The target is a bacterial protein containing a peptidase M23 domain, and the binder is a 63-residue minibinder with three helices. The binding site is a stretch of strands and surrounding loops, rich in aromatic side chains and bordered by acidic ones.

Target sequence: MSEQKPETLEFPPLEKSINHYEMPFPRDTQVTNIEKDGPAHIGPFRGAIDYIMALGTSVVAPLDGVISDVYDRHEKYGPTDEFVNDANYITIAHANGEFSQVVHLAKDSSKVKKGDKVKAGQKIAITGNSGWMTEPHLHFFVFTLDNIREGFIGLEPQFKQETPRTNILTKLHLKKL

Starting binder sequence: MTREERLAQGFRELYRKMKEYYKERGKPIPPPSSLIFYVFEAVENPSEETYDKAFERYLEMEE

A model of the two together, with the target as the first chain:
């Protein structure tokens, strides 16, 4: 159809989610940094958020939904992309055609299975060493499916709660060039 | 192609393979969100061969 697509490298502006999510971890969780601009947060993965936190941290459903996918049996991890498919994860289908995904879960830690209904705040797993990781963190990604391009489109999550208590680090991170 | 474009293309190719695989076997097609991480298998060298290998890895993990 159009020959203009190969000429542009930029994706459209990141759209905000329709749903308003809770944080995918308990309110008292210590988050030491938030990273939004990592090398894996590009293109269709824009909007993904890495929350730097201790291993074994509780992971909760950020909104009511239905578990669409679970894999928690991987046990390998490492700092290079050879480990990218060793990540444990849970994906949840939500209202308005949105999905959320939590990544880098501990082996065998899922408390849910595909098809389960979950409520916001329900514990579903814990963080652990799985997949492509340079430090302990929770990868959180909200997306929708793009029926026209047969792909997924990351969204900027809107939250019911304010950002975790890392305001100083978050401001420093956002000011980096 | 940029890395971003290769990631998007990889997802479309893996989703096409998933639809064909399950349709051919008369099974419901799983949520395509399960393919998200397998796009990285082919991102550096996108080709039918690397897409096939990425999809084979997905099948080995079984969804």
């Amino acid at each position: 159809m159009s020959e203009q697509k190969p000429e542009t490298l930029e994706f459209p502006p990141l759209e905000k989610s329709i749903n308003h999510y809770e944080m995918p971890f308990p309110r008292d969780t210590q988050v030491t940094n938030i990273e939004k601009d990592g090398p894996a947060h590009i293109g269709p993965f824009r909007g993904a958020i890495d929350y730097i936190m201790a291993l074994g941290t509780s992971v909760v459903a950020p909104l009511d939904g239905v578990i669409s996918d679970v894999y928690d049996r991987h046990e390998k991890y490492g700092p290079t992309d050879e480990f990218v498919n060793d990540a444990n994860y849970i994906t949840i289908a939500h209202a308005n055609g949105e999905f959320s995904q939590v990544v880098h879960l501990a082996k065998d830690s899922s408390k849910v299975k595909k098809g389960d209904k979950v409520k916001a705040g329900q514990k579903i797993a814990i963080t652990g060493n799985s997949g492509w990781m340079t430090e302990p963190h929770l990868h959180f990604f909200v997306f929708t499916l793009d029926n026209i391009r047969e792909g997924f489109i990351g969204l900027e999550p809107q939250f019911k709660q304010e950002t975790p208590r890392t305001n100083i680090l978050t401001k420093l991170h956002l000011k980096k060039l | 192609m940029t890395r971003e474009e290769r990631l998007a293309q990889g997802f479309r190719e893996l989703y096409r393979k998933m639809k064909e695989y399950y349709k051919e076997r008369g099974k419901p097609i799983p949520p395509p969100s399960s393919l998200i991480f397998y796009v990285f298998e082919a991102v550096e060298n996108p080709s039918e061969e690397t897409y096939d290998k990425a999809f084979e890895r997905y099948l080995e993990m079984e969804e």

All structures and binding effects described here are computed, and none has been measured.

Initially, the binder's first helix lies against target Phe11, the loop from Ile42 to Phe45, and Glu150 to Phe152. Its second helix crosses target Phe45, Tyr89 and Phe143, while its third reaches target Tyr71 and His74. Each candidate makes replacements in the binder and is compared with the baseline, the best design so far.

Problem. What happens when Leu7→Tyr and Phe37→Trp are made together?

Solution. Binding is predicted to stay about the same, so the baseline stands. Leu7 packs on target Ile42, Pro44 and Phe45, and tyrosine trades Ile42 for Phe152. Trp37 keeps the phenylalanine's contacts with target Tyr89, Gln101 and Val103 and adds a hydrogen bond to Gln101. The replacements may each be neutral or may offset one another.

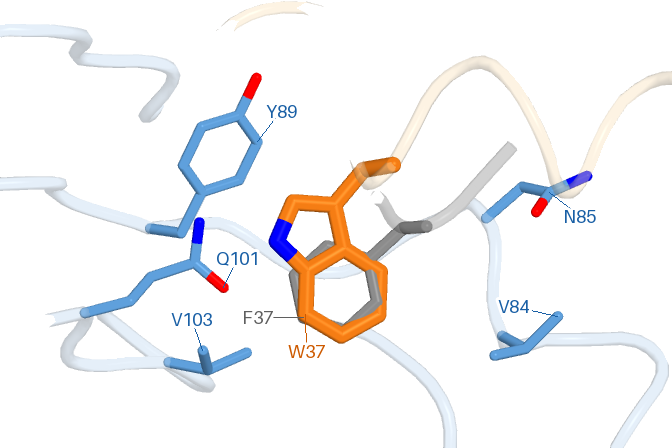
Phe37→Trp near target Tyr89, Gln101 and Val103, with the old side chain gray, the new one orange and target residues blue. In every panel, a dashed line is a polar contact in that particular model; the discussion ignores those that don't recur across predictions.

Problem. How does Tyr15→His, in the first helix, affect binding?

Solution. No real change is predicted, and the baseline stays. Tyrosine only grazes target Glu150, and histidine just as lightly brushes Glu150 and Gly151. Exchanging one polar ring for another probably matters little at such a marginal contact.

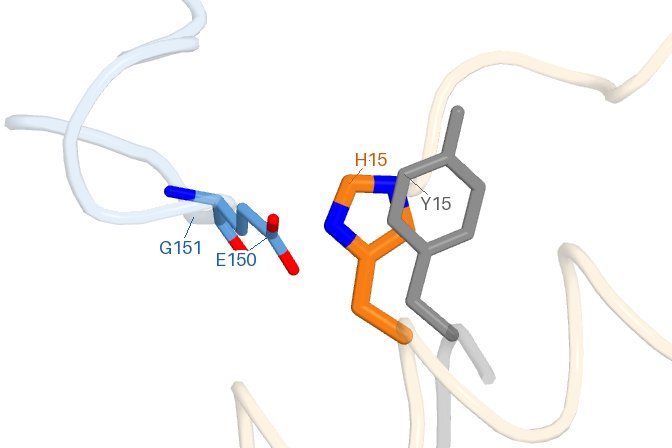
Tyr15→His beside target Glu150 and Gly151.

Problem. What do Arg3→Phe and Glu63→Asp do as a pair?

Solution. They are predicted to weaken binding and are dropped. Arg3 packs on target Ile42, whereas Glu63, at the chain's end, has no lasting contact. The candidate cannot be placed reliably on the target. Position 3 is the likelier cause because it touches the site, but the pair does not separate the effects.

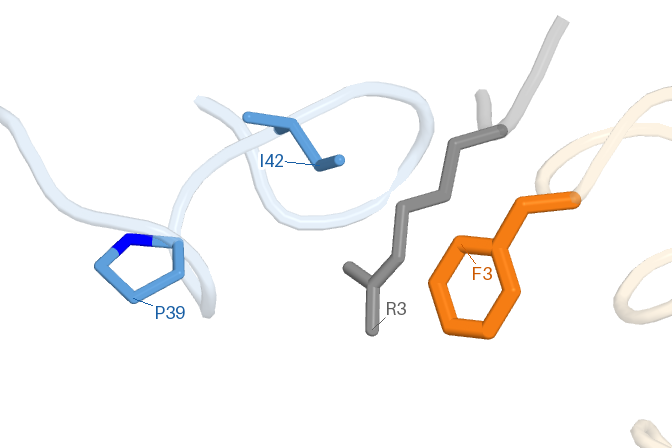
Arg3→Phe near target Pro39 and Ile42.

Problem. What follows from Ser33→Ala with Ser34→Gly, at the start of the second helix?

Solution. This candidate is predicted to bind more tightly and becomes the baseline. Ser33 packs on target Phe143, while alanine meets both Phe143 and Phe99, aromatic surroundings that plausibly favor a methyl group without the hydroxyl. Ser34 merely skims target Asp69 and Tyr89, but Gly34 forms a backbone hydrogen bond to Asp69, perhaps because the helix can approach more closely. Either replacement, or both, could supply the gain.

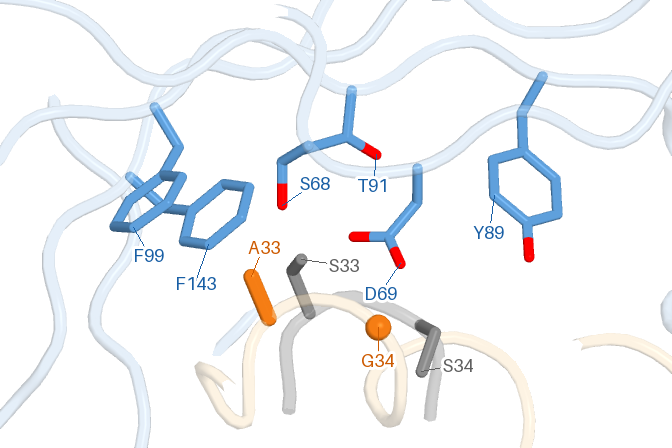
Ser33→Ala and Ser34→Gly among target Asp69, Tyr89, Phe99 and Phe143.

Problem. What is the effect of Phe37→Val, in the second helix?

Solution. Valine is predicted to strengthen binding and joins the baseline. It keeps the contact with target Tyr89 but gives up Gln101 and Val103, and binder Tyr38 gains a hydrogen bond to Tyr89. A smaller side chain may let the helix seat better, which would outweigh the lost packing.

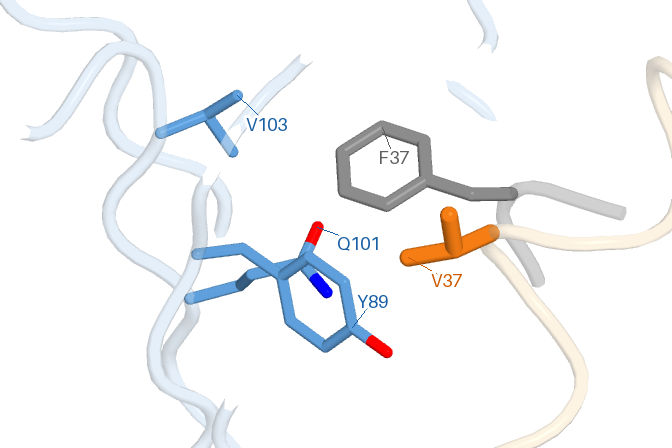
Phe37→Val with target Tyr89, Gln101 and Val103.

Problem. How does the binder fare with Arg12→Asp and Phe40→His?

Solution. It is predicted to bind much more weakly, and neither replacement is kept. Arg12 lies against target Glu150, and Phe40 packs on target Phe45 and Val84. The candidate has no dependable modelled position. Aspartate would bring like charge near Glu150, and histidine would put a polar ring on a hydrophobic patch, so either could be responsible.

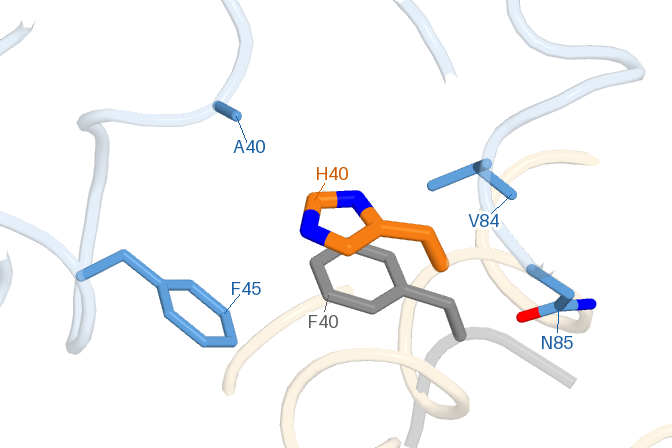
Phe40→His near target Phe45, Val84 and Asn85.

Problem. What comes of combining Ala33→Gly with Glu62→Arg?

Solution. The pair is predicted to weaken binding greatly and is set aside. Ala33 rests on target Phe99 and Phe143, while Glu62, in the third helix, forms a salt bridge with target Lys114 despite lying near acidic Asp69. No trustworthy complex emerges. Glycine removes the packing methyl and arginine reverses the charge facing Lys114, and both are plausible costs.

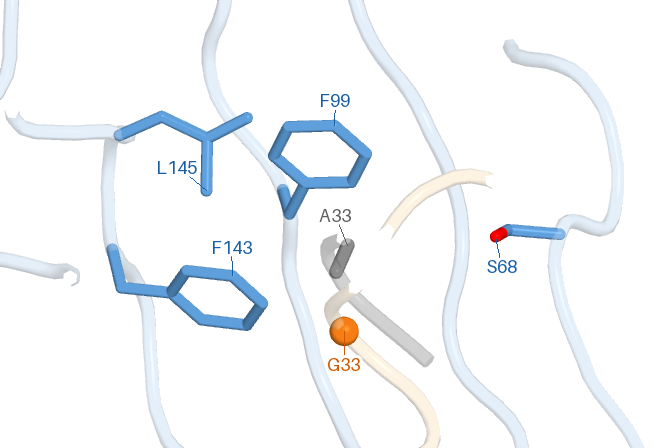
Ala33→Gly near target Phe99, Phe143 and Leu145.

Problem. What does Ala8→Gly do in the first helix?

Solution. Much weaker binding is predicted, so alanine stays. Its methyl packs on target Phe11, whereas glycine makes only glancing contact with target Glu10, Phe11 and Pro44. Glycine also tends to destabilize the middle of a helix, so the loss may reflect both poorer packing and a looser scaffold.

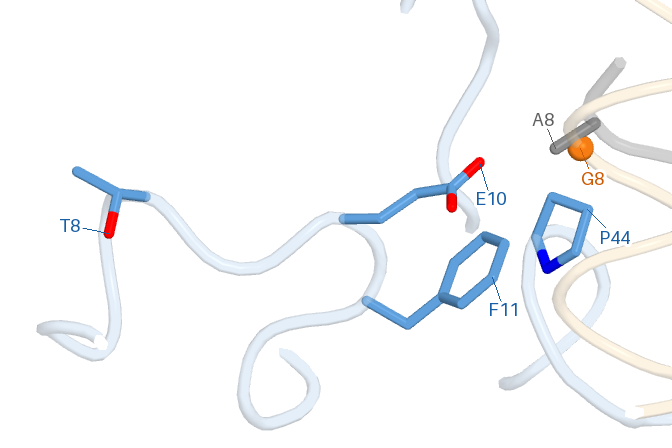
Ala8→Gly beside target Glu10, Phe11 and Pro44.

Problem. What results from Glu4→Arg together with Ile36→Val?

Solution. This candidate is predicted to bind far more weakly and is discarded. Glu4 packs on target Phe11, Ile42 and Gly43, and Ile36 sits among target Phe45, Gln101, Phe141, Phe143 and Phe152. The new arrangement is too uncertain to read. A charge reversal and a shortened hydrophobic side chain arrive together, so this result alone implicates neither specifically.

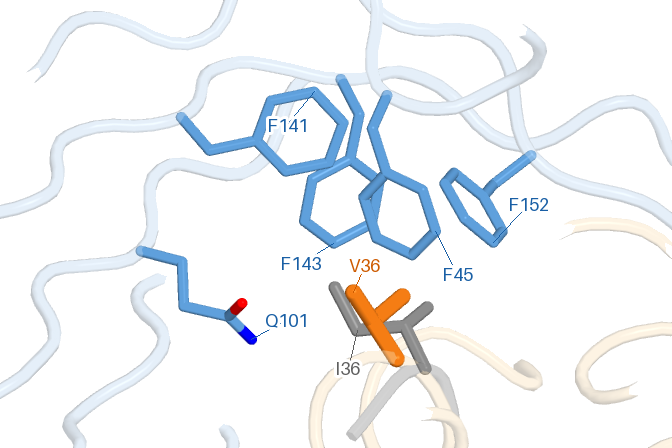
Ile36→Val among target Phe45, Gln101, Phe141, Phe143 and Phe152.

Problem. How does Ile36→Leu, in the second helix, change binding?

Solution. Leucine is predicted to weaken binding sharply, and isoleucine remains. The baseline's fit into the target's phenylalanine cluster gives way to an ill-defined complex. The two side chains have the same size and similar hydrophobicity, which points to shape: isoleucine branches next to the backbone, and leucine one carbon farther out.

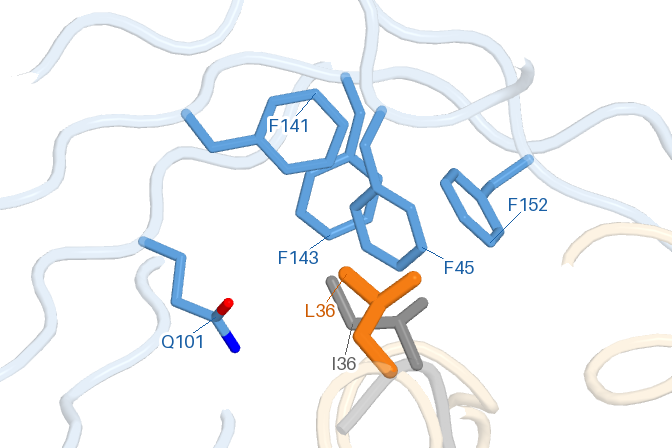
Ile36→Leu with target Phe45, Phe141, Phe143 and Phe152.

Problem. What happens with Glu4→Met, near the start of the first helix?

Solution. The binder is predicted to bind much more weakly, so the baseline holds. Glu4's packing on target Phe11, Ile42 and Gly43 has no reliable counterpart in the candidate. Methionine could offer similar nonpolar surface, so the carboxylate probably matters. In the starting design, Glu4 hydrogen-bonds to the backbone of target Gly43.

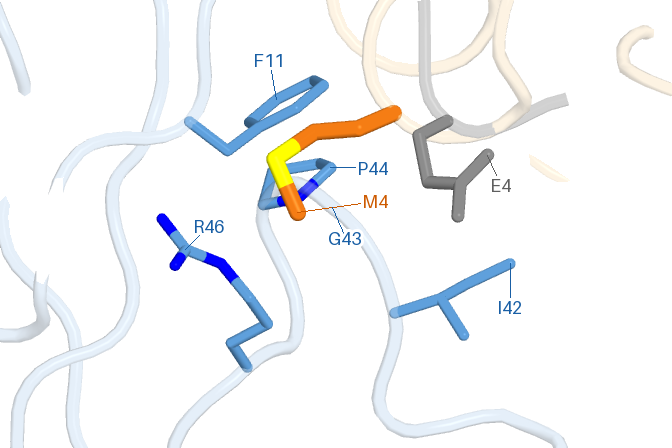
Glu4→Met laid onto the earlier design's pose, near target Phe11, Ile42, Gly43 and Arg46.

Problem. What is the effect of Glu5→Lys, also in the first helix?

Solution. Predicted binding is essentially unchanged, and the replacement is not adopted. Glutamate hardly reaches target Phe11, while lysine packs on it. Since both the added contact and the reversed charge make little difference, this position appears peripheral.

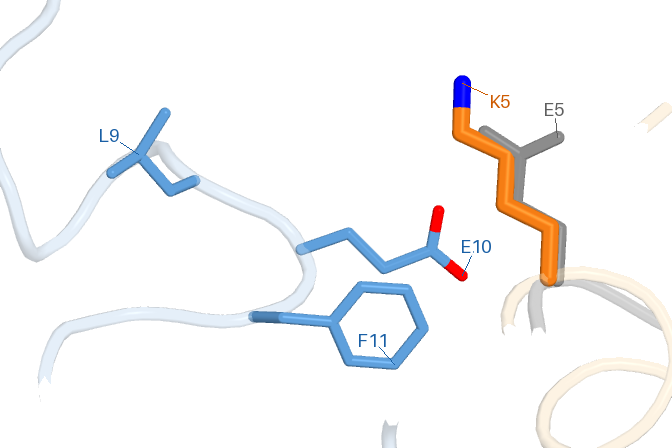
Glu5→Lys beside target Leu9, Glu10 and Phe11.

Problem. How does Ile36→Val fare on its own?

Solution. It is predicted to bind about as tightly as the baseline, which is retained. Valine loses target Gln101 and Phe141 but still packs on Phe45, Phe143 and Phe152. It shares isoleucine's branching next to the backbone, which may explain why it is tolerated where leucine is not. This also points to Glu4→Arg as the main liability in the earlier pair.

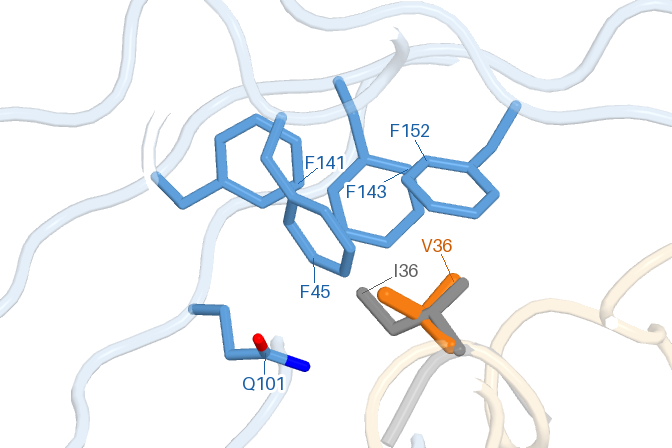
Ile36→Val with target Phe45, Phe141, Phe143 and Phe152.

Problem. What do Gly34→Leu and Ile36→Asn do together?

Solution. They are predicted to weaken binding severely and are not carried forward. In the baseline, Gly34 hydrogen-bonds to target Asp69 and Ile36 fills the aromatic cluster, but the candidate finds no convincing placement. Leucine may crowd the approach to Asp69, and asparagine would bury a polar amide among phenylalanines. Their shares cannot be separated.

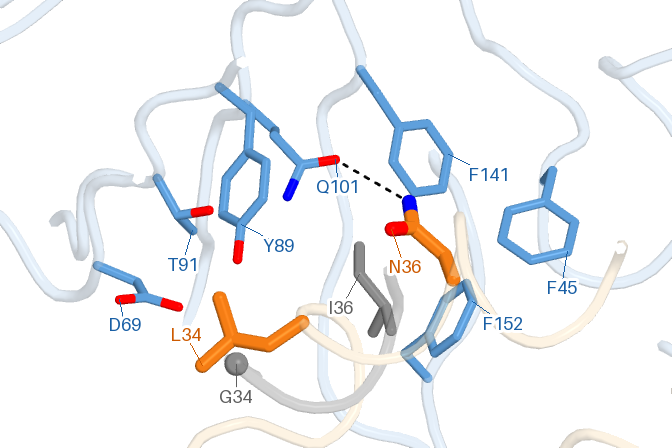
Gly34→Leu and Ile36→Asn near target Phe45, Asp69, Tyr89, Phe141 and Phe152.

Problem. What follows from Arg12→Trp, in the first helix?

Solution. Binding is predicted to be far weaker, and arginine stays. Arg12 packs against target Glu150, while the tryptophan candidate's position is unresolved. A flexible, positive side chain probably suits this acidic edge better than a bulky neutral ring, which also fits the earlier result with aspartate.

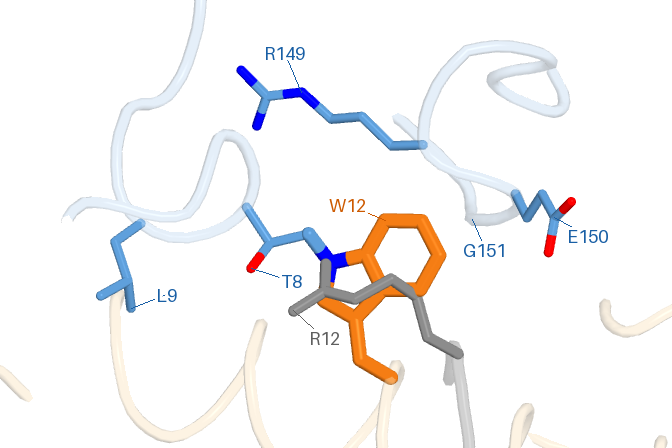
Arg12→Trp near target Arg149, Glu150 and Gly151.

Problem. How does Tyr58→Asp, in the third helix, affect binding?

Solution. It is predicted to weaken binding greatly and is left out. Tyr58 has no persistent target contact, yet the candidate no longer docks with any certainty. The contacts do not explain this. Aspartate might disturb the binder's own fold or repel target Asp69.

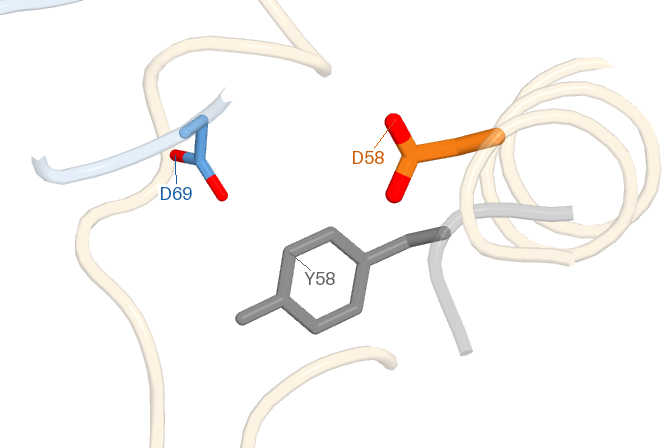
Tyr58→Asp with target Asp69.

Problem. What does Tyr38→His do in the second helix?

Solution. With histidine the binder is predicted to bind more tightly, making this the new baseline. Tyr38 hydrogen-bonds to target Tyr89, whereas His38 scarcely reaches it, and binder Met61 now packs on Tyr89. The smaller ring may make room for the third helix, exchanging a polar contact for more useful hydrophobic packing.

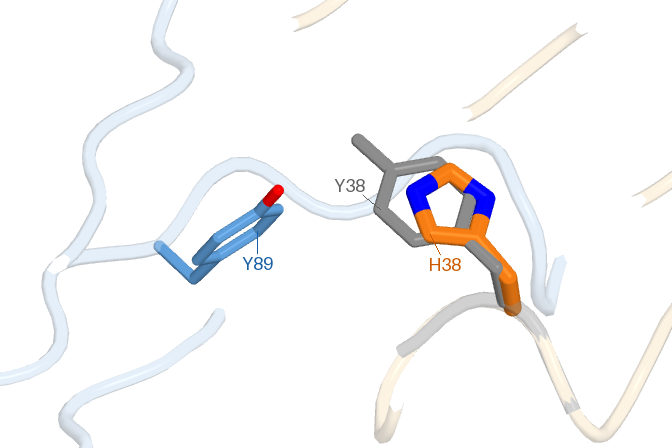
Tyr38→His beside target Tyr89.

Problem. What is the effect of Val37→Tyr?

Solution. Tyrosine is predicted to weaken binding substantially, so valine stays. In place of valine's contact with target Tyr89, it packs on target Phe45, Gln101 and Val103 and hydrogen-bonds to Gln101 and His139. Elsewhere, binder Arg3, Ile36 and Glu41 gain contacts with target Asp81, Phe45 and Asn85, respectively. However, Gly34 loses its bond to target Asp69, and Met61 leaves Tyr89. The large ring seems to shift the binder, consistent with valine's earlier advantage over phenylalanine.

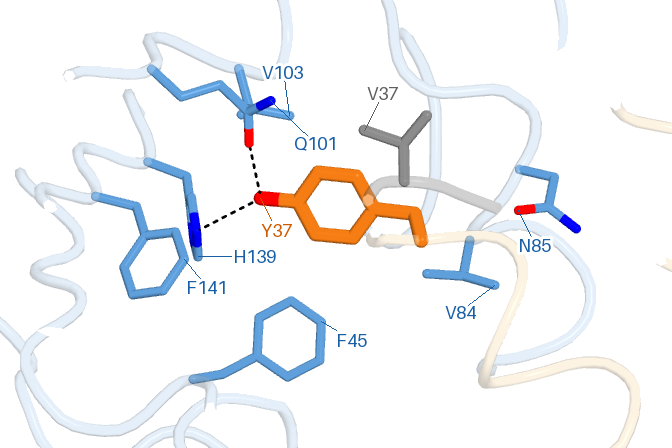
Val37→Tyr among target Phe45, Gln101, Val103 and His139.

Problem. What comes of Tyr15→Met with Glu44→His?

Solution. The candidate is predicted to bind far more weakly, and the baseline stands. Tyr15 now packs on target Glu150, and Glu44, in a loop, lies near the like charge of target Asp81. The modelled complex is unreliable despite removal of that apparent repulsion. The contacts give no clear explanation, and neither replacement can be singled out.

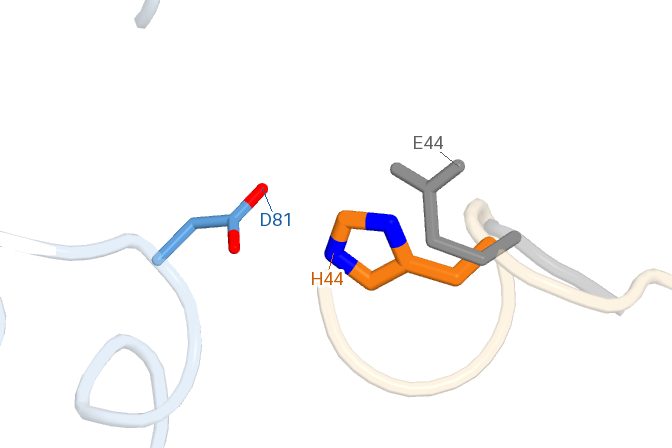
Glu44→His beside target Asp81.

The best design carries Ser33→Ala, Ser34→Gly, Phe37→Val and Tyr38→His. It is predicted to bind much more tightly than the starting binder, with a confidently modelled interface.

Final binder sequence: MTREERLAQGFRELYRKMKEYYKERGKPIPPPAGLIVHVFEAVENPSEETYDKAFERYLEMEE

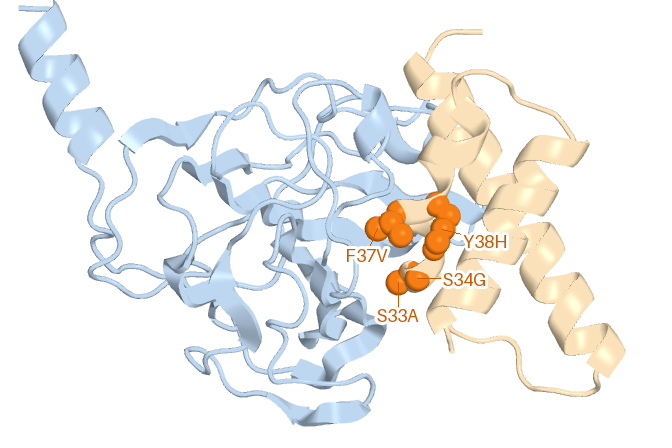
The final complex, with the target pale blue, the binder pale orange and side chains that differ from the start shown as orange spheres.

The predictions favor a second helix that fits closely against the target's aromatic surface. Binder position 36 needs isoleucine or valine in the cluster around target Phe143 and Phe152. Around it, modest side chains do best: Ala33 on target Phe99 and Phe143 together with Gly34 at Asp69, Val37 on Tyr89, and His38, which appears to leave Tyr89 accessible to binder Met61. Binder Phe40 covers target Phe45 and Val84, and Glu62 pairs with target Lys114, though neither is tested alone.

In the first helix, the predictions favor glutamate at position 4 against target Ile42 and Gly43, and alanine at 8 on target Phe11. They also favor arginine at 12, which in the final design packs on target Glu150 and forms a salt bridge with Glu10. Position 5 tolerates a charge reversal.

The replacements to avoid are leucine at 36, a large aromatic ring at 37, glycine at 8, loss of Glu4 or Arg12, and aspartate at 58, even though that position lies outside the direct contacts. On this target, a well-seated helix appears to matter more for predicted binding than an extra hydrogen bond.